How does an antibody grip a surface where acidic side chains sit among greasy ones? This site on 7,8-dihydroneopterin aldolase from Imperialibacter mixes glutamates with aliphatic and aromatic residues across helices, loops and a strand, and burying any of its charges costs favorable contact with water. Every structure and outcome here is computed, and none is measured.

Target sequence: MQGKIALKGLMFHSFHGVHSFERERGNDFRIDLVFQTDISKAALSDKLADTLDYEEVYQIVAEIMEVPVNLLEHLAYKISEKLFEEYTEVKILDITVAKILPPLEGRCEESSVSLVRHR

Starting antibody Fv: VH: EVQLVESGGVVVQPGGSLRLSCAASGFTFSNYAMSWVRQAPGKGLEWVSLILAGTGLIYYADSVKGRFTISRDNSKNSLYLQMSSLRAEDTALYYCASRLWESIGGTIYAMDVWGKGTTVTVSS VL: DIQMTQSPSSLSASVGDRVTITCQASQVSIFNLNWYQQKPGKAPKLLIYDASKLATGVPSRFSGSGSGTDFTFTISSLQPEDIATYYCQQQYKRLRTFGPGTKVDIK

Structure prediction before any mutation:
Amino acid sequence: MQGKIALKGLMFHSFHGVHSFERERGNDFRIDLVFQTDISKAALSDKLADTLDYEEVYQIVAEIMEVPVNLLEHLAYKISEKLFEEYTEVKILDITVAKILPPLEGRCEESSVSLVRHR
Amino acid sequence: EVQLVESGGVVVQPGGSLRLSCAASGFTFSNYAMSWVRQAPGKGLEWVSLILAGTGLIYYADSVKGRFTISRDNSKNSLYLQMSSLRAEDTALYYCASRLWESIGGTIYAMDVWGKGTTVTVSS
Amino acid sequence: DIQMTQSPSSLSASVGDRVTITCQASQVSIFNLNWYQQKPGKAPKLLIYDASKLATGVPSRFSGSGSGTDFTFTISSLQPEDIATYYCQQQYKRLRTFGPGTKVDIK
């Protein structure tokens, strides 16, 4: 039984970006994650140990967000790499990394990168 | 100039409590993760605790869980370690240190900053 | 629990010698191994981060290599000012673990 497990709207204040003021003041970021995996074991057993540990996923993402990088593409790549390394049973990962109210001269709600990775 | 200055180390009895402080200056304290690291006399380095800047997530070494509490006050540029149920094996020089991360797109921040430490002695 | 080992526990070498220290972790550490130098009575100083990257201002005679669980730190030509204890340090998930240290002396 293939299913989707999602953690959407993980919010961080972090210092990613190419501009010096971004490294000093930071920006708000949103991380959305959708894991495609077999959910049969958890669905049948009703046991917490048989599903993804959401607290552990959050902690992995938080530690990556602590260290600045230049590009949203690189950030999405780093997060997806670590999640595939830690969760070998996940076949497909959909990740969105969004910078909220990005520093453009115009008004913009977010700039984002979305990618889908297959194992 | 970047500085970390620890204080509060004294001689205490087993089972006692103590609060260590670390005053930071010369950098934007609120942006960086902070750690406590200790070194028993004649021994190696032992990580004690970490607090992240962004989320405020807190981590402890197994040897101190349930007995030590890390905290920070960004308005005072200060890091704290509240210690309780102290044991002889907690005798050490306690350092505060900033988390190292690589600078991107500008001047490299040498944020691997260590204080000189403050000595805690647990003795009856 | 993550355990680290270092070899040797101590060494003596002559000025100009190549010095090699190894560090082994009980868990896989792909990108999070660091090397520190601690001189007597001083706080530790970061030399190498992410296994092989030289920290700013660190002389090029210091280098690091390795991956997985096995890591090597090298001083290509030992100098008198390199007398110190050297520690490896792994960050794995929520834990940071130091090796036991290697004391380096001059003959």

Numbering is sequential along each chain. Binder residues carry VH or VL; all others belong to the target.

What comes of methionine in place of VH Thr55, which rests against Phe12, and leucine in place of VL Ile30, which grazes Glu85? The modelled interface deteriorates sharply. No reliable binding arrangement emerges, and neither change can be blamed separately.

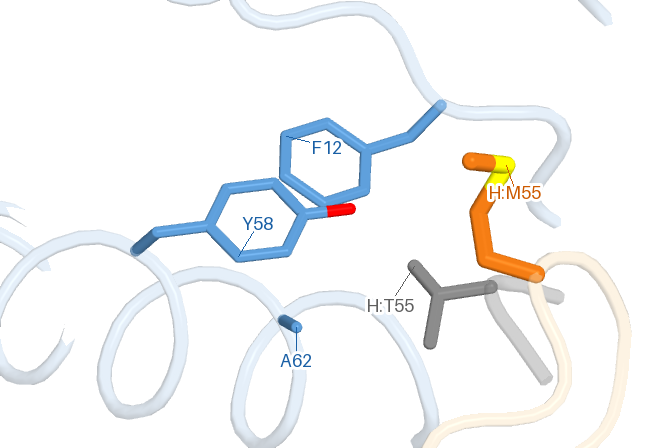
Methionine in place of VH Thr55 near Phe12, Tyr58 and Ala62, with the old side chain gray, the new orange and target residues blue. Dashes in these pictures mark polar contacts in a single prediction; the text follows the consensus of the predictions, so the two can differ.

How about isoleucine in place of VH Gly54, which brushes His13 and Glu66? This is predicted to weaken binding greatly, leaving the placement uncertain. A side chain that branches next to the backbone may suit this loop poorly.

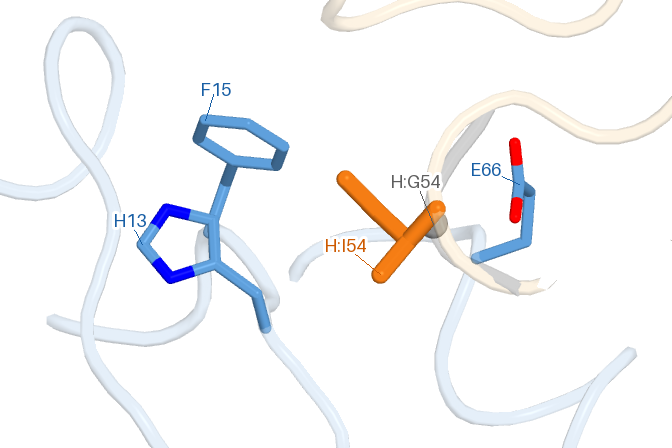
Isoleucine in place of VH Gly54 near His13, Phe15 and Glu66.

The next candidate has aspartate in place of VH Tyr32, which lacks steady target contact, and threonine in place of VH Ile104, which lies against Arg23 and Val69. How does it fare? The modelled interface deteriorates badly, with no dependable fit. Lost hydrophobic contact or added negative charge could be responsible.

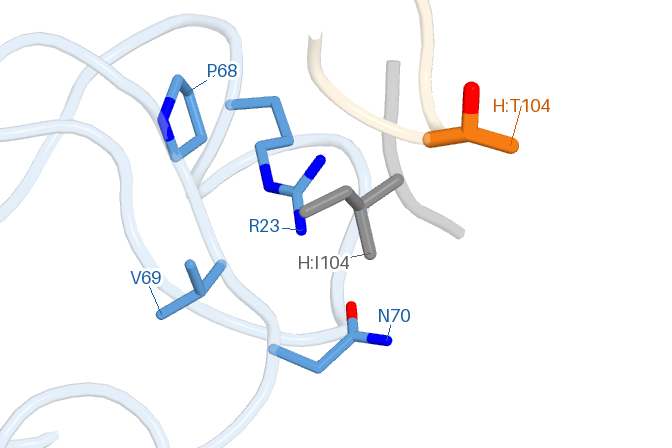
Threonine in place of VH Ile104 near Arg23, Pro68 and Val69.

What follows from glutamate in place of VH Ala33, just touching Glu66, and arginine in place of VL Lys93, salt-bridged to Glu56? Predicted binding weakens severely, and the complex is poorly defined. Repulsion from Glu66 is plausible, though the arginine may contribute.

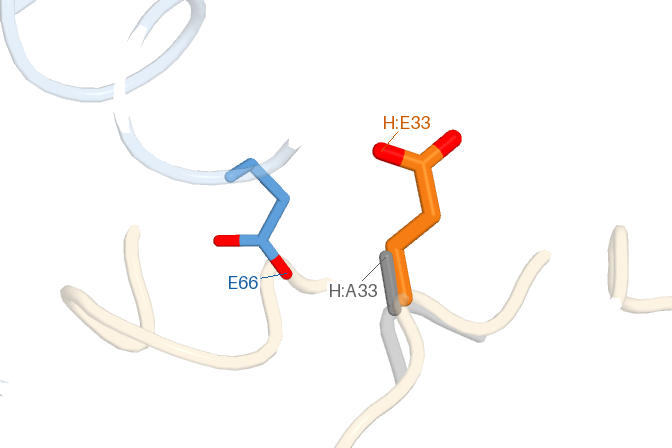
Glutamate in place of VH Ala33 near Glu66.

Consider tyrosine in place of VH Asn31, arginine in place of VH Ile104 and valine in place of VL Ile30. The old residues meet Phe15, Arg23 with Val69, and, lightly, Glu85, respectively. What happens? The modelled interface deteriorates markedly. Without a trustworthy structure, contacts cannot explain why.

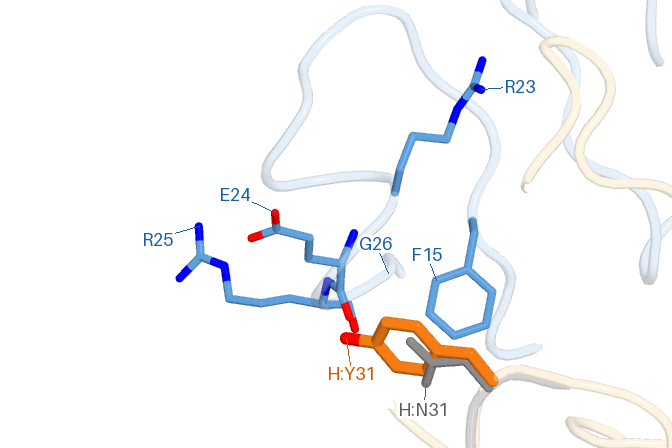
Tyrosine in place of VH Asn31 near Phe15, Arg23 and Glu24.

What about arginine in place of VH Asn31, beside Phe15, and asparagine in place of VL Ile30, at the edge of Glu85? The modelled interface improves, and both changes are carried forward. The arginine keeps the Phe15 contact and hydrogen-bonds to the Arg23 backbone, while the asparagine settles against Glu85. Longer reach and a better polar match may together outweigh a lost hydrogen bond between VH Tyr59 and Glu63.

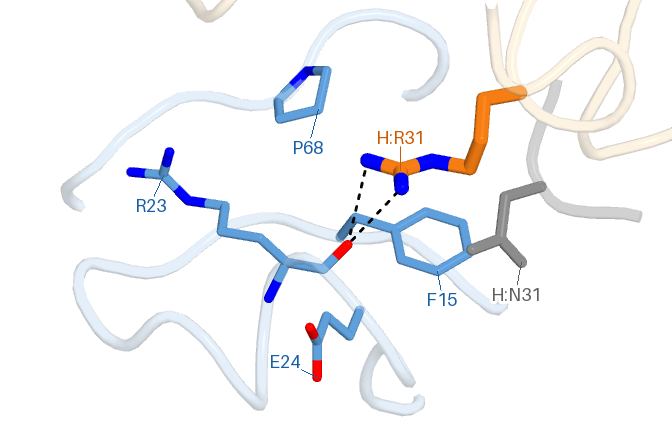
Arginine in place of VH Asn31 near Phe15, Arg23 and Glu24.

Now take leucine in place of VH Gly54, whose backbone currently bonds to Glu66, phenylalanine in place of VH Tyr59, against Gln59, and asparagine in place of VL Phe31, without steady contact. What results? The combination is predicted to strengthen binding and becomes the best design so far. Leucine keeps the backbone bond and nestles against Ser14, Phe15 and Glu66, perhaps because it branches farther out than isoleucine. Phenylalanine stays on Gln59, the asparagine finds no steady partner, and VH Ile104 gains contact with Asn70. The changes share the credit.

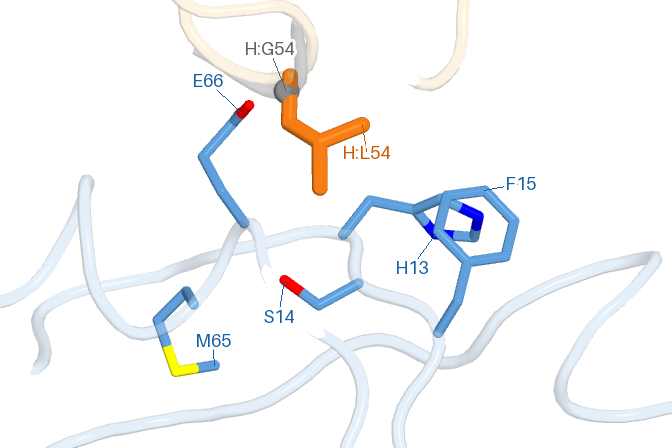
Leucine in place of VH Gly54 near Ser14, Phe15 and Glu66.

VH Ala53 and VH Leu54 both bond to Glu66 through their backbones, while VL Arg94 touches Ile60 and forms salt bridges with Glu63 and Glu86. What if glycine, isoleucine and glutamate take their respective places? The modelled interface deteriorates drastically, leaving no credible arrangement. Charge reversal beside glutamates is a likely cause, but isoleucine at VH 54 is also suspect.

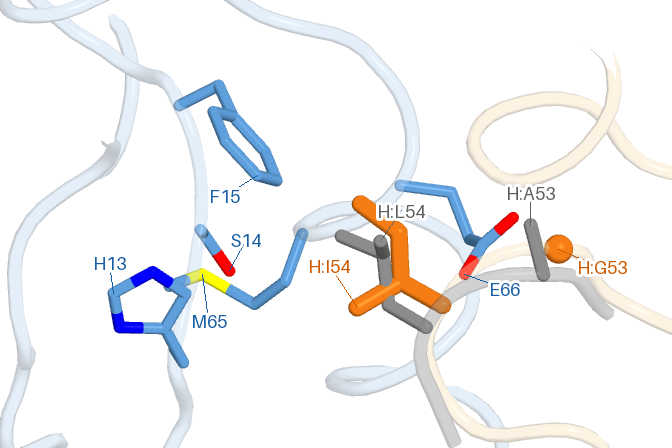
Isoleucine in place of VH Leu54 and glycine in place of VH Ala53 near Phe15 and Glu66.

What does tyrosine do in place of VH Phe59, which leans on Gln59? Restoring the hydroxyl is predicted to weaken binding substantially. The antibody shifts, the tyrosine only skims Asp53, VH Ile104 leaves Asn70, and VL Arg94 loses Ile60 and Glu63. Tyrosine hydrogen-bonded to Glu63 in the starting design, but the present arrangement apparently accommodates its hydroxyl poorly.

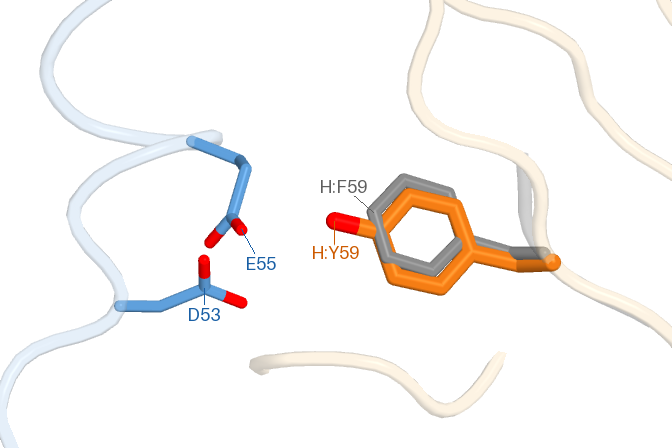
Tyrosine in place of VH Phe59 near Asp53 and Glu55.

Another candidate puts methionine in place of VH Leu52, which covers Ala62, Glu63 and Glu66, and aspartates in place of VH Ala53 and VH Tyr109, hydrogen-bonded to Glu66 and Glu63 respectively. What is the effect? The modelled interface deteriorates steeply. Methionine keeps leucine's contacts, but both hydrogen bonds vanish and VH Asp109 sits close to Glu63. Although VL Gln91 gains a bond to Glu63, repulsion between acids probably dominates.

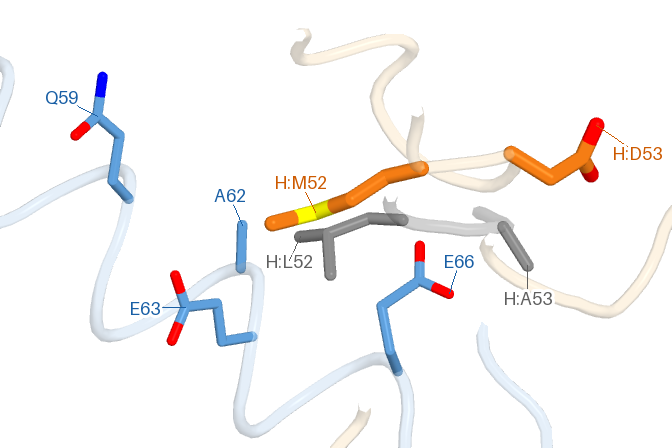
Methionine in place of VH Leu52 and aspartate in place of VH Ala53 near Ala62, Glu63 and Glu66.

And lysine in place of VH Ala53, with its backbone bond to Glu66? Predicted binding weakens greatly, and no convincing complex forms. Opposite charge is apparently not enough; the position may lack room for a long side chain.

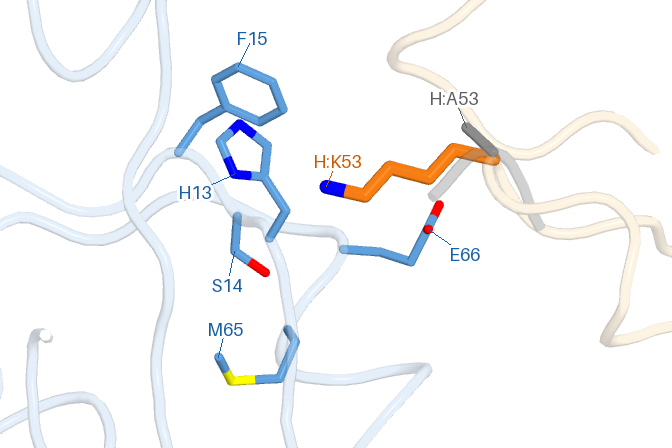
Lysine in place of VH Ala53 near Phe15, Met65 and Glu66.

VH Arg31 contacts Phe15 and the Arg23 backbone, and VH Gly106 grazes Val67 and Lys78. How do glutamate in place of the first and aspartate in place of the second fare? The modelled interface deteriorates heavily. The aspartate forms a salt bridge with Lys78, but the glutamate merely brushes Glu66, and VH Ile104 loses Asn70. The new bridge probably cannot repay the loss of arginine's contacts.

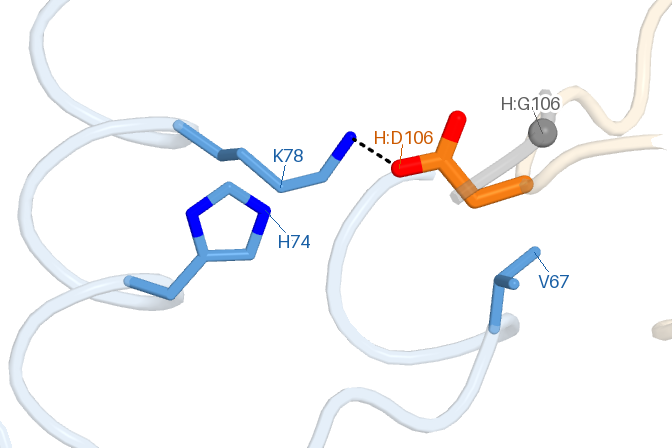
Aspartate in place of VH Gly106 near Val67, His74 and Lys78.

What of glycine in place of VH Asp112, which has no steady target contact? The modelled interface improves, making this the best design so far. The glycine has no steady contact either, but VH Gly105 gains a backbone-to-backbone hydrogen bond with Pro68 and VH Ile108 meets Ile64, while VH Tyr109 loses its bond to Glu63. The effect seems indirect, perhaps through a resettled CDR-H3 loop or reduced negative charge.

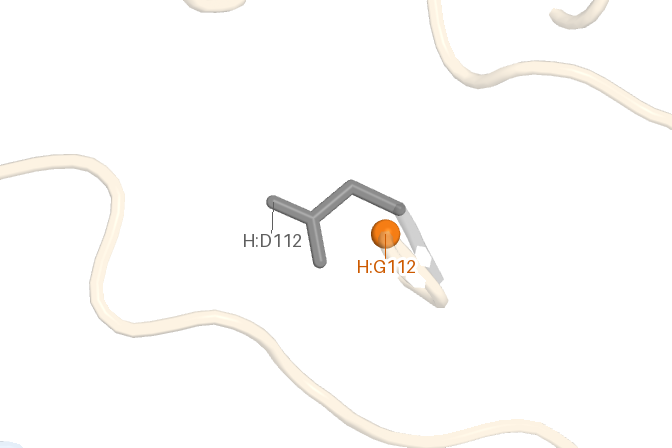
Glycine in place of VH Asp112, with no target residue close enough to draw.

How does proline behave in place of VH Leu52, spread over Ala62, Glu63 and Glu66? It is predicted to weaken binding considerably. Proline only skims Glu66, VH Leu54 leaves Phe15, and VH Leu57 leaves Tyr58. New polar contacts, including a salt bridge from VH Arg99 to Glu66, apparently cannot replace this packing.

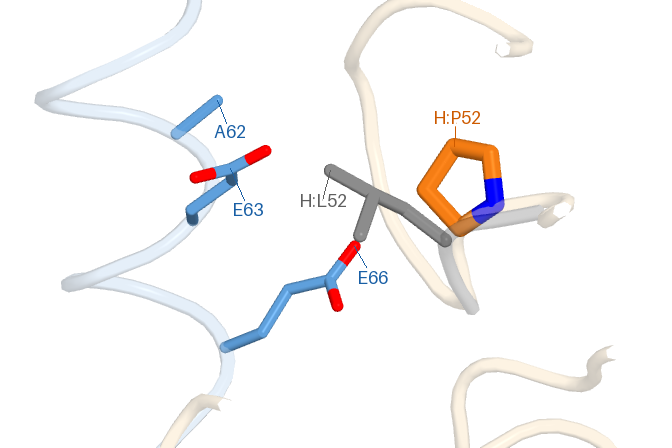
Proline in place of VH Leu52 near Ala62, Glu63 and Glu66.

Suppose tyrosine stands in place of VH Arg31, proline in place of VH Leu54 and tryptophan in place of VH Phe59. The first two old residues touch Phe15, arginine also bonds to the Arg23 and Glu24 backbones, and the third touches Gln59. What follows? The modelled interface deteriorates sharply, with no secure placement. Proline lacks a backbone hydrogen-bond donor, but any of the changes could be responsible.

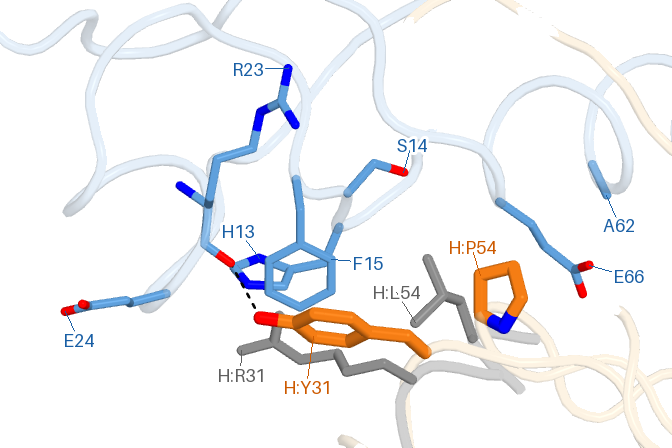
Proline in place of VH Leu54 and tyrosine in place of VH Arg31 near Phe15, Arg23 and Glu66.

The best design overall carries VH Arg31, VH Leu54, VH Phe59, VH Gly112, VL Asn30 and VL Asn31. Its modelled interface is confidently placed and far better than the starting one.

Final sequence: VH: EVQLVESGGVVVQPGGSLRLSCAASGFTFSRYAMSWVRQAPGKGLEWVSLILALTGLIFYADSVKGRFTISRDNSKNSLYLQMSSLRAEDTALYYCASRLWESIGGTIYAMGVWGKGTTVTVSS VL: DIQMTQSPSSLSASVGDRVTITCQASQVSNNNLNWYQQKPGKAPKLLIYDASKLATGVPSRFSGSGSGTDFTFTISSLQPEDIATYYCQQQYKRLRTFGPGTKVDIK

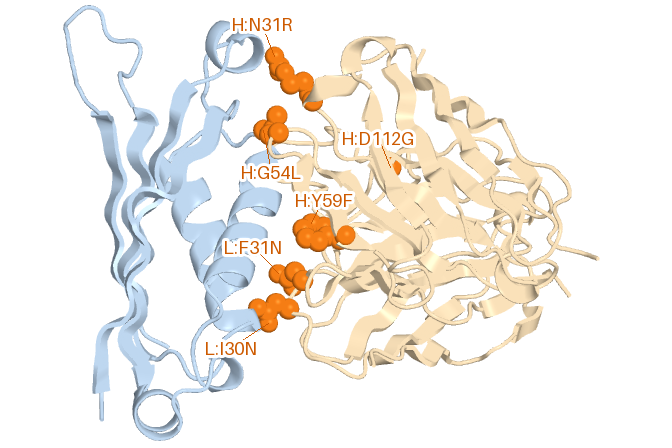
The whole final complex, with the target pale blue, the binder pale orange and side chains differing from the start as orange spheres.

For this target, the predictions favor close packing combined with polar partners for its acids. VH 52 and VH 54 suit leucine, covering the helix around Glu66 and reaching Phe15, with a small alanine between them to keep a backbone bond to Glu66. VH 31 suits arginine, which reaches the Arg23 and Glu24 backbones, and VH 59 suits phenylalanine against Gln59. VH Ile104 and VH Ile108 cover the hydrophobic stretch from Ile64 to Val69, with glycine favored at VH 112. VL Lys93, VL Arg94 and VL Arg96 supply positive charge toward Glu56, Glu63 and Glu86, while VL Asn30 hydrogen-bonds to Glu85. The predictions argue against acids facing these glutamates, proline at VH 52, lysine at VH 53, isoleucine at VH 54, and trading established packing for a new salt bridge.